Side-chain substitutions in a minibinder for coenzyme A pyrophosphatase

The target is coenzyme A pyrophosphatase from a Chloroflexota bacterium.

Target sequence, possibly one domain of the protein: MKHEAKGSSPPAAVSVLFNVTNGEPCVLMIKRAETLRNHSGQWAFPGGMIEESDDSAMHAALRETNEELGIRPSDIDIWCEMPPVDTSTGFKVWPYAGRLTDEVNITPHVAEVADVVNVPVRVFVDQVSRRSITVIRNGTTRKLDAYAYEDRIIWGASARIINNTIDIVMNPA

Starting binder sequence: MKFSKKDWKERIRALRRWLLEVEKEYVSRQSKNGKKPKFSLAKFLRELRKRKKKNKDEEEEKKDD

All structures and binding outcomes here are model predictions, and experiments might show something different.

Step 1. Problem: Trp18, in the binder's first helix, lies against target Phe18, Asn19, Val20 and Arg99. What does Trp18Asp do? Solution: The variant scores far below the starting design, which remains the incumbent, the best design so far. The model cannot place the variant on the target with confidence. A small, charged aspartate probably cannot replace the broad ring on this partly hydrophobic patch, even with an arginine nearby.

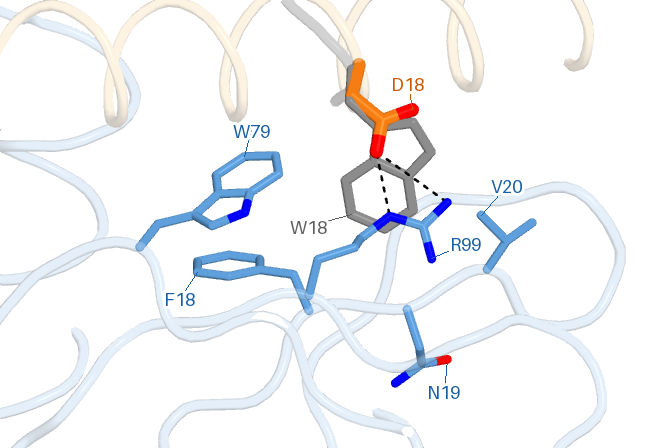
Trp18Asp near target Phe18, Asn19, Val20 and Arg99, with the old side chain gray, the new one orange and target residues blue. In every panel, a dashed line is a polar contact in that particular model; the discussion ignores those that don't recur across predictions.

Step 2. Problem: Tyr26 in the binder's first helix touches target Gly23 and Glu24, while Leu45 in its second helix touches target Met170. How does Tyr26Glu + Leu45Ala fare? Solution: It scores about level with the incumbent and is not kept. Glu26 still reaches target Gly23, and Ala45 still meets target Met170. Neither original side chain seems essential, although the two effects could offset each other.

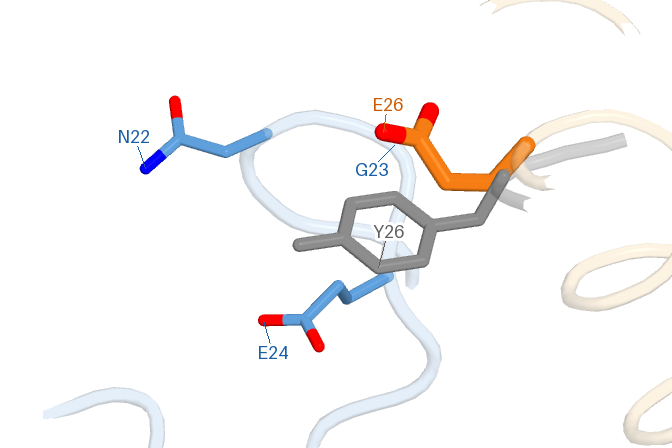
Tyr26Glu beside target Asn22, Gly23 and Glu24.

Step 3. Problem: Binder Val22, in the first helix, sits against target Val20, Glu24 and Pro25, and binder Leu45 against target Met170. What follows from Val22Ile + Leu45Tyr? Solution: By the model, this design is more likely to bind, and it becomes the incumbent. Ile22 keeps the valine's partners, Tyr45 spans target Val125, Met170 and Asn171, and binder Leu41 gains target Val121 and Val125. Fuller coverage of nonpolar surface may explain the gain, but neither substitution can be credited alone.

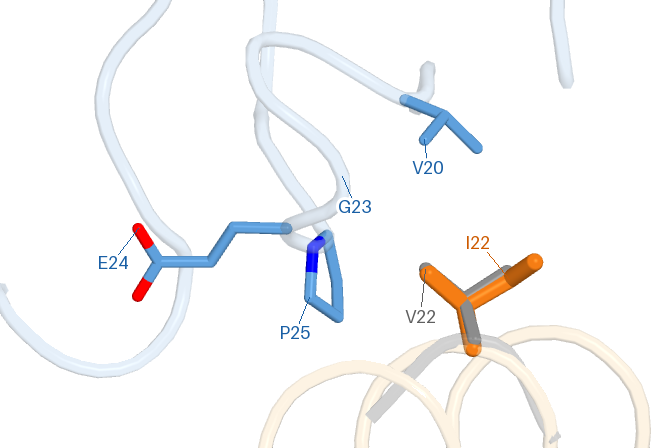
Val22Ile with target Val20, Gly23, Glu24 and Pro25.

Step 4. Problem: In the binder, first-helix Arg29 hydrogen-bonds to the backbone of target Gly23, and second-helix Phe44 rests on target Val125. What is the effect of Arg29Glu + Phe44Ile? Solution: The pair scores below the incumbent and is dropped. Ile44 still touches target Val125, but Glu29 has no lasting contact. Glutamate cannot donate a hydrogen bond to a backbone carbonyl as arginine can, which may account for the loss, though the isoleucine could contribute.

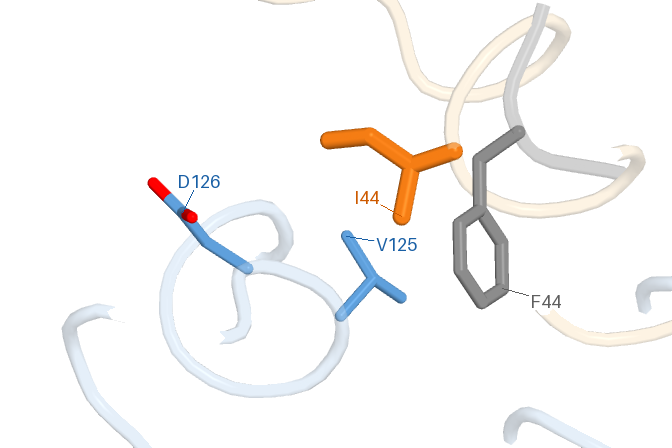
Phe44Ile near target Val125 and Asp126.

Step 5. Problem: Phe44Asn puts a small polar amide in place of the binder ring that covers target Val125. Does it matter? Solution: The variant is about as likely to bind, by the model, and the incumbent stays. Asn44 keeps the contact with target Val125, while binder Phe39 loses target Val125 and Asp126 and binder Leu41 gains target Arg122. The aromatic ring at position 44 apparently contributes little that small rearrangements cannot replace.

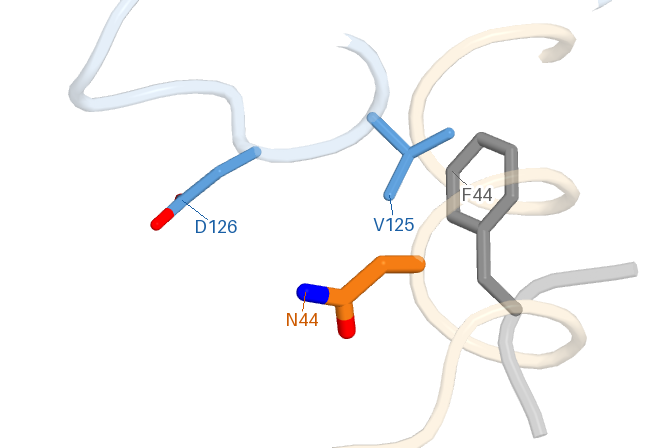
Phe44Asn near target Val125 and Asp126.

Step 6. Problem: Arg49, in the binder's second helix, hydrogen-bonds to the backbone of target Met170. How does Arg49Lys, which preserves the charge, compare? Solution: The two designs score about the same, so arginine is retained. Lys49 lies against target Pro172 without that hydrogen bond, and binder Leu48 picks up target Met170 and Pro172. Either the bond is worth little or the new packing makes up for it.

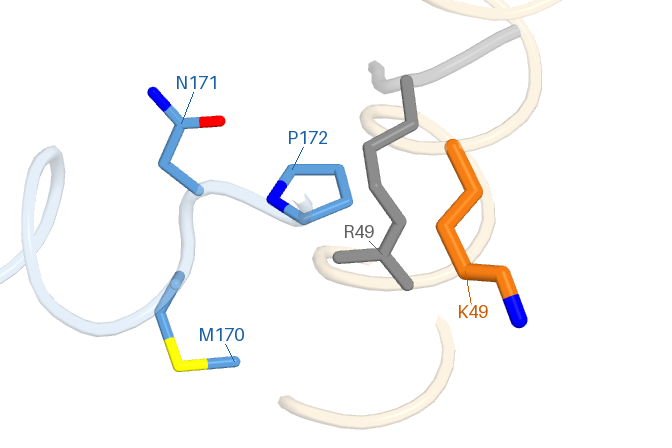
Arg49Lys beside target Met170, Asn171 and Pro172.

Step 7. Problem: Leu15, in the binder's first helix, nestles against target Phe18 and Val169. What happens with Leu15Arg? Solution: The model makes this variant far less likely to bind, and leucine stays. Arg15 touches target Trp79 and Val169 and hydrogen-bonds to the backbone of target Val169 and Asn171, but it leaves target Phe18 and the binder shifts. Binder Trp8 also loses its hydrogen bond to the backbone of target Glu81. A long, charged side chain probably fits this hydrophobic site too poorly for new hydrogen bonds to compensate.

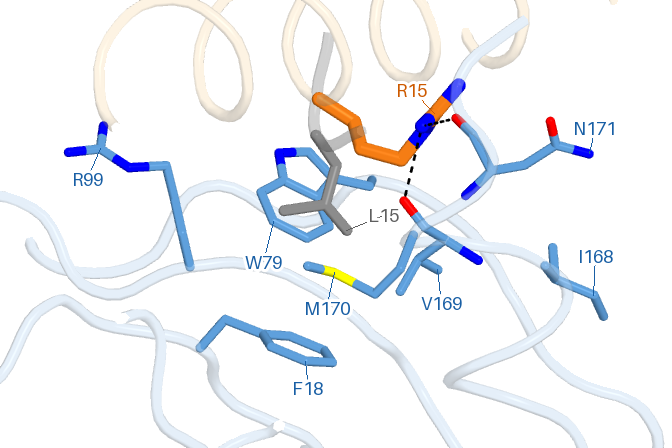
Leu15Arg among target Phe18, Trp79, Val169 and Asn171.

Step 8. Problem: Binder Tyr26 lies along target Gly23 and Glu24. Tyr26Thr keeps a hydroxyl on a shorter, branched side chain. Where does it score? Solution: It scores far below the incumbent and is discarded. Thr26 hydrogen-bonds to the backbone of target Gly23, but the binder sits differently and its Leu15 loses target Phe18. Since glutamate is tolerated here in step 2, albeit with another substitution, reach may matter more than simply having a hydroxyl.

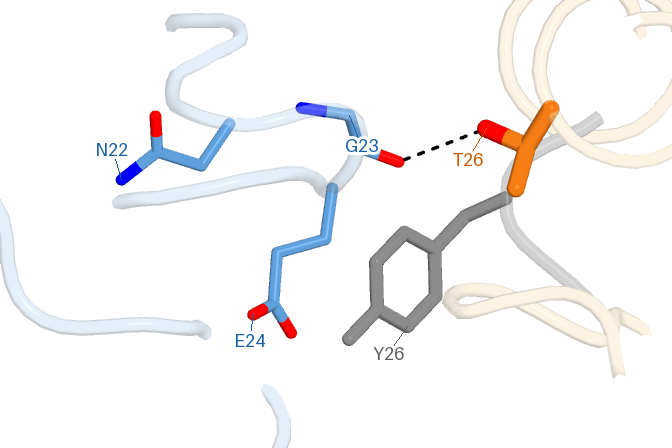
Tyr26Thr beside target Asn22, Gly23 and Glu24.

Step 9. Problem: Binder Ile22 meets target Val20, Glu24 and Pro25. What comes of swapping it for its isomer, Ile22Leu? Solution: Binding is less likely, by the model, so isoleucine is kept. Leu22 holds on to target Val20 and Pro25 but loses Glu24. Valine and isoleucine both branch at the beta carbon and both make that contact, which suggests that this site responds to shape as well as hydrophobicity.

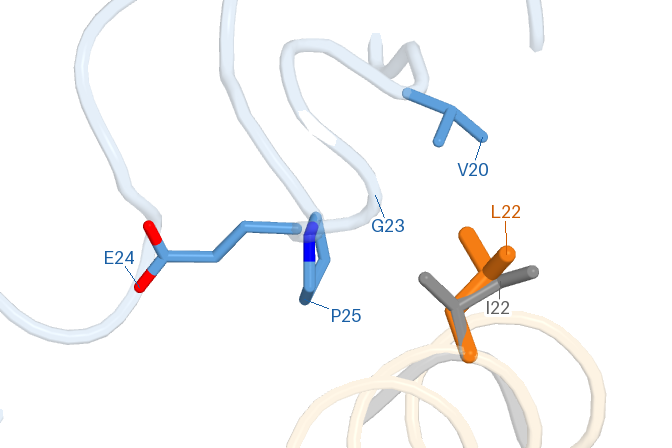
Ile22Leu with target Val20, Gly23, Glu24 and Pro25.

Step 10. Problem: Binder Leu15 contacts target Phe18 and Val169, and binder Tyr45 contacts target Val125, Met170 and Asn171. How does Leu15Phe + Tyr45Phe do? Solution: The incumbent stands, with this variant scoring far below it. Phe15 adds target Trp79, while Phe45 retains only target Met170. Binder Leu19 loses target Phe18, and binder Trp8 loses its bond to the backbone of target Glu81. The ring at position 15 may crowd its neighbors, but that effect cannot be separated from removing the hydroxyl at 45.

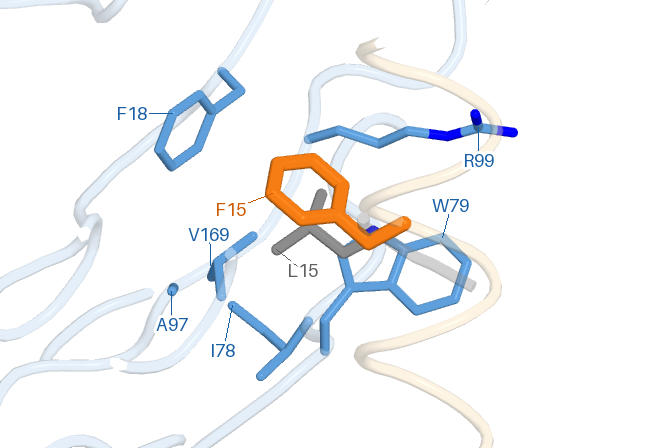
Leu15Phe among target Phe18, Ile78, Trp79 and Val169.

Step 11. Problem: Binder Phe44 still rests on target Val125. What does Phe44Arg, which brings a positive charge, change? Solution: The variant scores above the incumbent and takes its place. Arg44 keeps target Val125 and forms a salt bridge with target Asp167. Nearby, binder Ser40 now touches target Arg122 and hydrogen-bonds to target Asp126. Given that neutral asparagine makes little difference here, the likely benefit is a long side chain that covers the valine while carrying a charge to the aspartate.

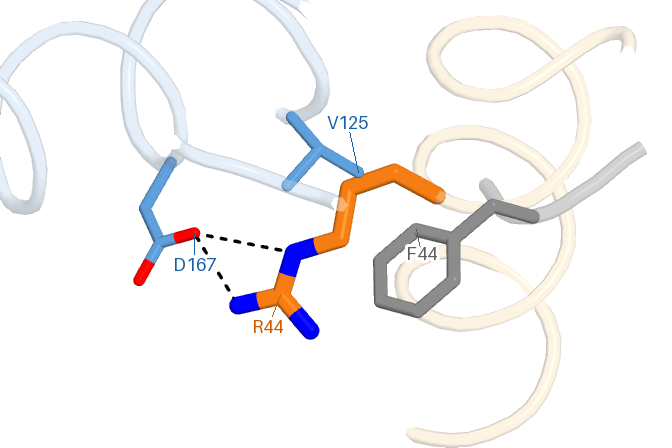
Phe44Arg with target Val125 and Asp167.

Step 12. Problem: In the binder's second helix, Ser40 engages target Arg122 and Asp126. Binder Leu48 lies on target Met170 and Asn171, and its backbone hydrogen-bonds to the latter. What results from Ser40Asp + Leu48Tyr? Solution: This pair is far less likely to bind, by the model, and is set aside. Asp40 finds no stable partner, while Tyr48 moves to target Val125 and hydrogen-bonds to target Asn163. Repulsion between binder Asp40 and target Asp126 is plausible, although this step does not isolate it.

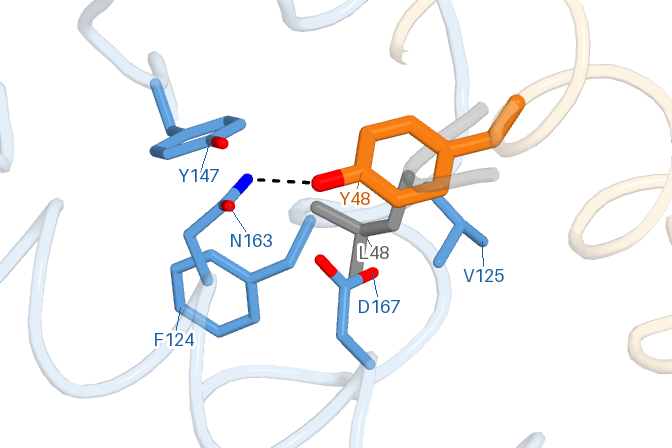
Leu48Tyr near target Val125, Asn163 and Asp167, with the old binder overlaid on the new pose.

Step 13. Problem: With binder Ser40 left in place, what does Leu48Tyr alone do where the leucine meets target Met170 and Asn171? Solution: It scores below the incumbent, and leucine remains. Tyr48 touches target Asn171 and Pro172 and hydrogen-bonds to the proline's backbone, but it leaves target Met170, and binder Ser40 loses its contacts. The larger ring may unseat the second helix. The steeper fall in step 12 suggests that Ser40Asp adds a cost of its own there.

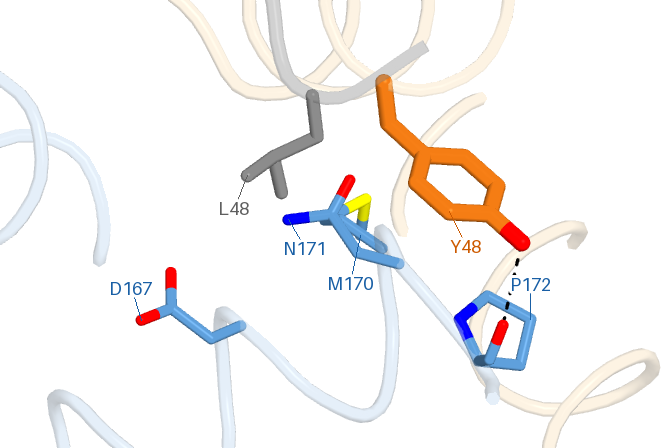
Leu48Tyr beside target Asp167, Met170, Asn171 and Pro172.

Step 14. Problem: On the binder's first helix, Glu23 touches target Pro25, and Tyr26 touches target Gly23 and Glu24. How does Glu23Asp + Tyr26Gly compare? Solution: By the model, binding becomes far less likely, and neither substitution is kept. Asp23 still meets target Pro25, but Gly26 only grazes target Gly23. Glycine has no side chain to cover this surface and tends to destabilize helices, so it is a likely cause, though the aspartate may share responsibility.

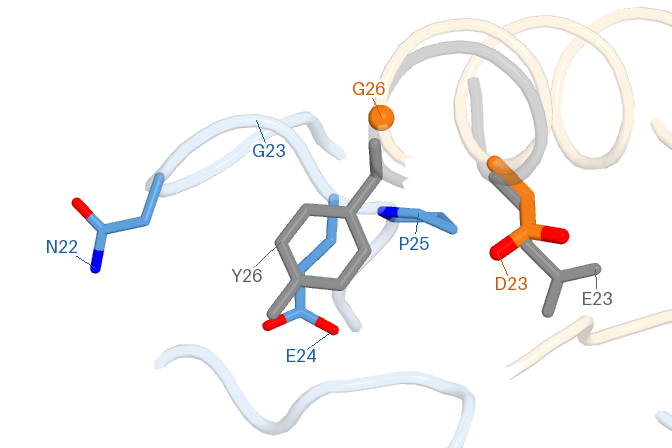
Glu23Asp + Tyr26Gly near target Asn22, Gly23, Glu24 and Pro25.

Step 15. Problem: Leu20, in the binder's first helix, makes only glancing contact with target Met170. What does the larger side chain of Leu20Phe bring? Solution: The result scores far below the incumbent and is not carried forward. Phe20 does settle against target Met170, but binder Leu19 loses that residue, and binder Arg16 loses its hydrogen bond to the backbone of target Val169. The added bulk seems to gain a peripheral contact at the expense of more useful ones.

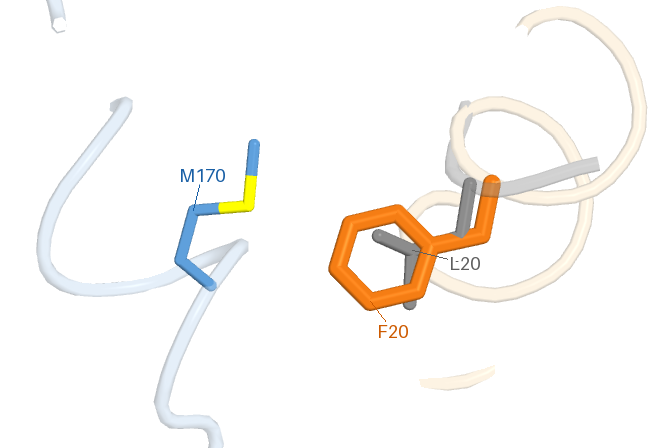
Leu20Phe next to target Met170.

Step 16. Problem: Binder Arg11, also in the first helix, lies against target Ile78, while binder Leu20 brushes target Met170. What is predicted for Arg11Leu + Leu20Tyr? Solution: The design is far less likely to bind, by the model, leaving the incumbent unchanged. No reliable bound arrangement emerges, so contacts cannot explain the result. Trouble with an aromatic ring at position 20 would agree with step 15, but Arg11Leu is not tested alone.

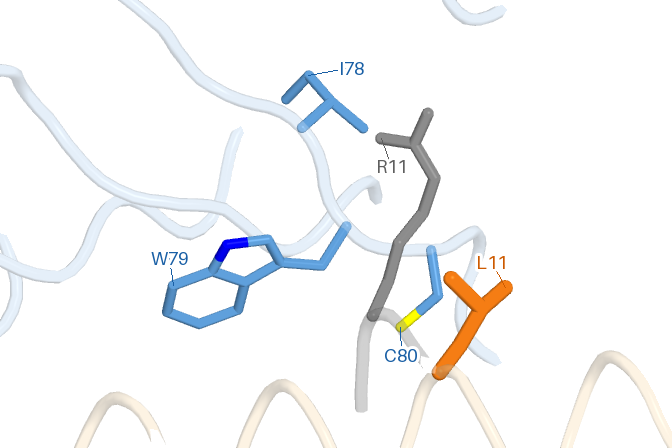
Arg11Leu near target Ile78, Trp79 and Cys80.

Step 17. Problem: Tyr26Phe removes only the hydroxyl from the binder ring that lies on target Gly23 and Glu24. How does it score? Solution: It comes in below the incumbent, so tyrosine stays. Phe26 keeps the same partners, and although binder Leu48 loses its packing against target Asn171, the local contacts offer no explanation. Taken with the glutamate, threonine and glycine variants, the result suggests a preference for a long side chain with a polar tip.

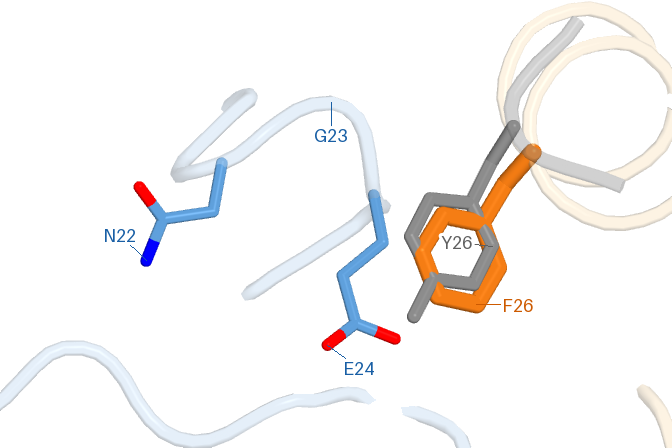
Tyr26Phe beside target Asn22, Gly23 and Glu24.

Step 18. Problem: Lys2, in the binder's N-terminal loop, has no persistent target contact, while binder Arg44 touches target Val125 and pairs with target Asp167. What does Lys2Asp + Arg44Lys do? Solution: It scores roughly even with the incumbent and is not adopted. Asp2 likewise has no steady partner. Lys44 preserves the salt bridge and lies against target Val125, Ile166, Asp167 and Met170, which suggests that either long, positive side chain can serve here.

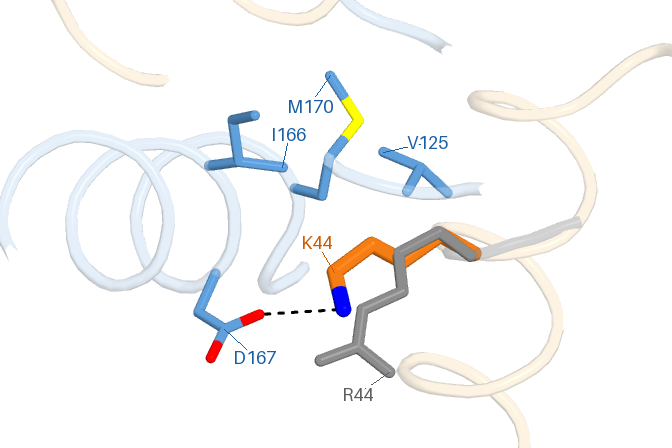
Arg44Lys with target Val125, Ile166, Asp167 and Met170.

The best design overall is the incumbent from step 11, carrying Val22Ile + Phe44Arg + Leu45Tyr. By the model, it is far more likely to bind than the starting design, and its interface is predicted with confidence.

Final binder sequence: MKFSKKDWKERIRALRRWLLEIEKEYVSRQSKNGKKPKFSLAKRYRELRKRKKKNKDEEEEKKDD

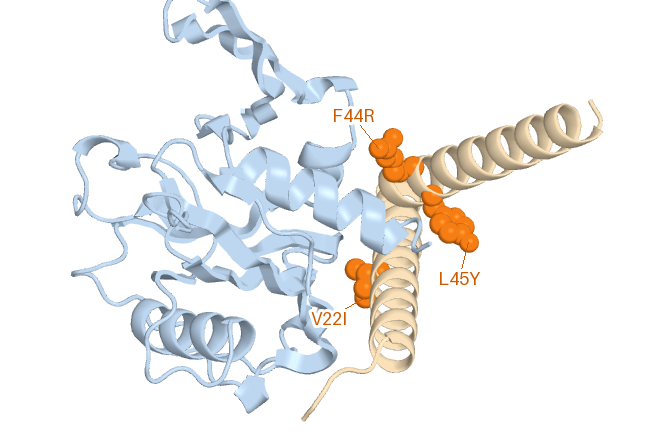
The whole final complex, with the target pale blue, the binder pale orange and the side chains that differ from the start as orange spheres.

The predictions favor a first helix with closely fitted hydrophobic side chains: Leu15 on target Phe18 and Val169, Trp18 across target Phe18, Asn19, Val20 and Arg99, and beta-branched Ile22 on target Val20, Glu24 and Pro25. Binder Trp8, Ile12, Arg16 and Leu19 extend this face, though no step varies them. Near target Gly23, the model prefers a long, polar-tipped residue such as tyrosine at binder position 26, and possibly a hydrogen-bond donor at 29.

On the binder's second helix, the predictions favor a long, positive side chain at 44 to pair with target Asp167, and leucine at 48 against target Met170. Binder Ser40 appears to suit target Asp126, and binder Tyr45 also meets target Met170, although its gain is seen only together with Ile22. They disfavor aspartate at binder position 18, arginine at 15, leucine at 22, short side chains or phenylalanine at 26, and aromatic bulk at 20 or 48. Paired substitutions also cast doubt on phenylalanine at 15 and aspartate at 40. A new contact is no sure gain in these predictions, particularly when making it disturbs the existing packing.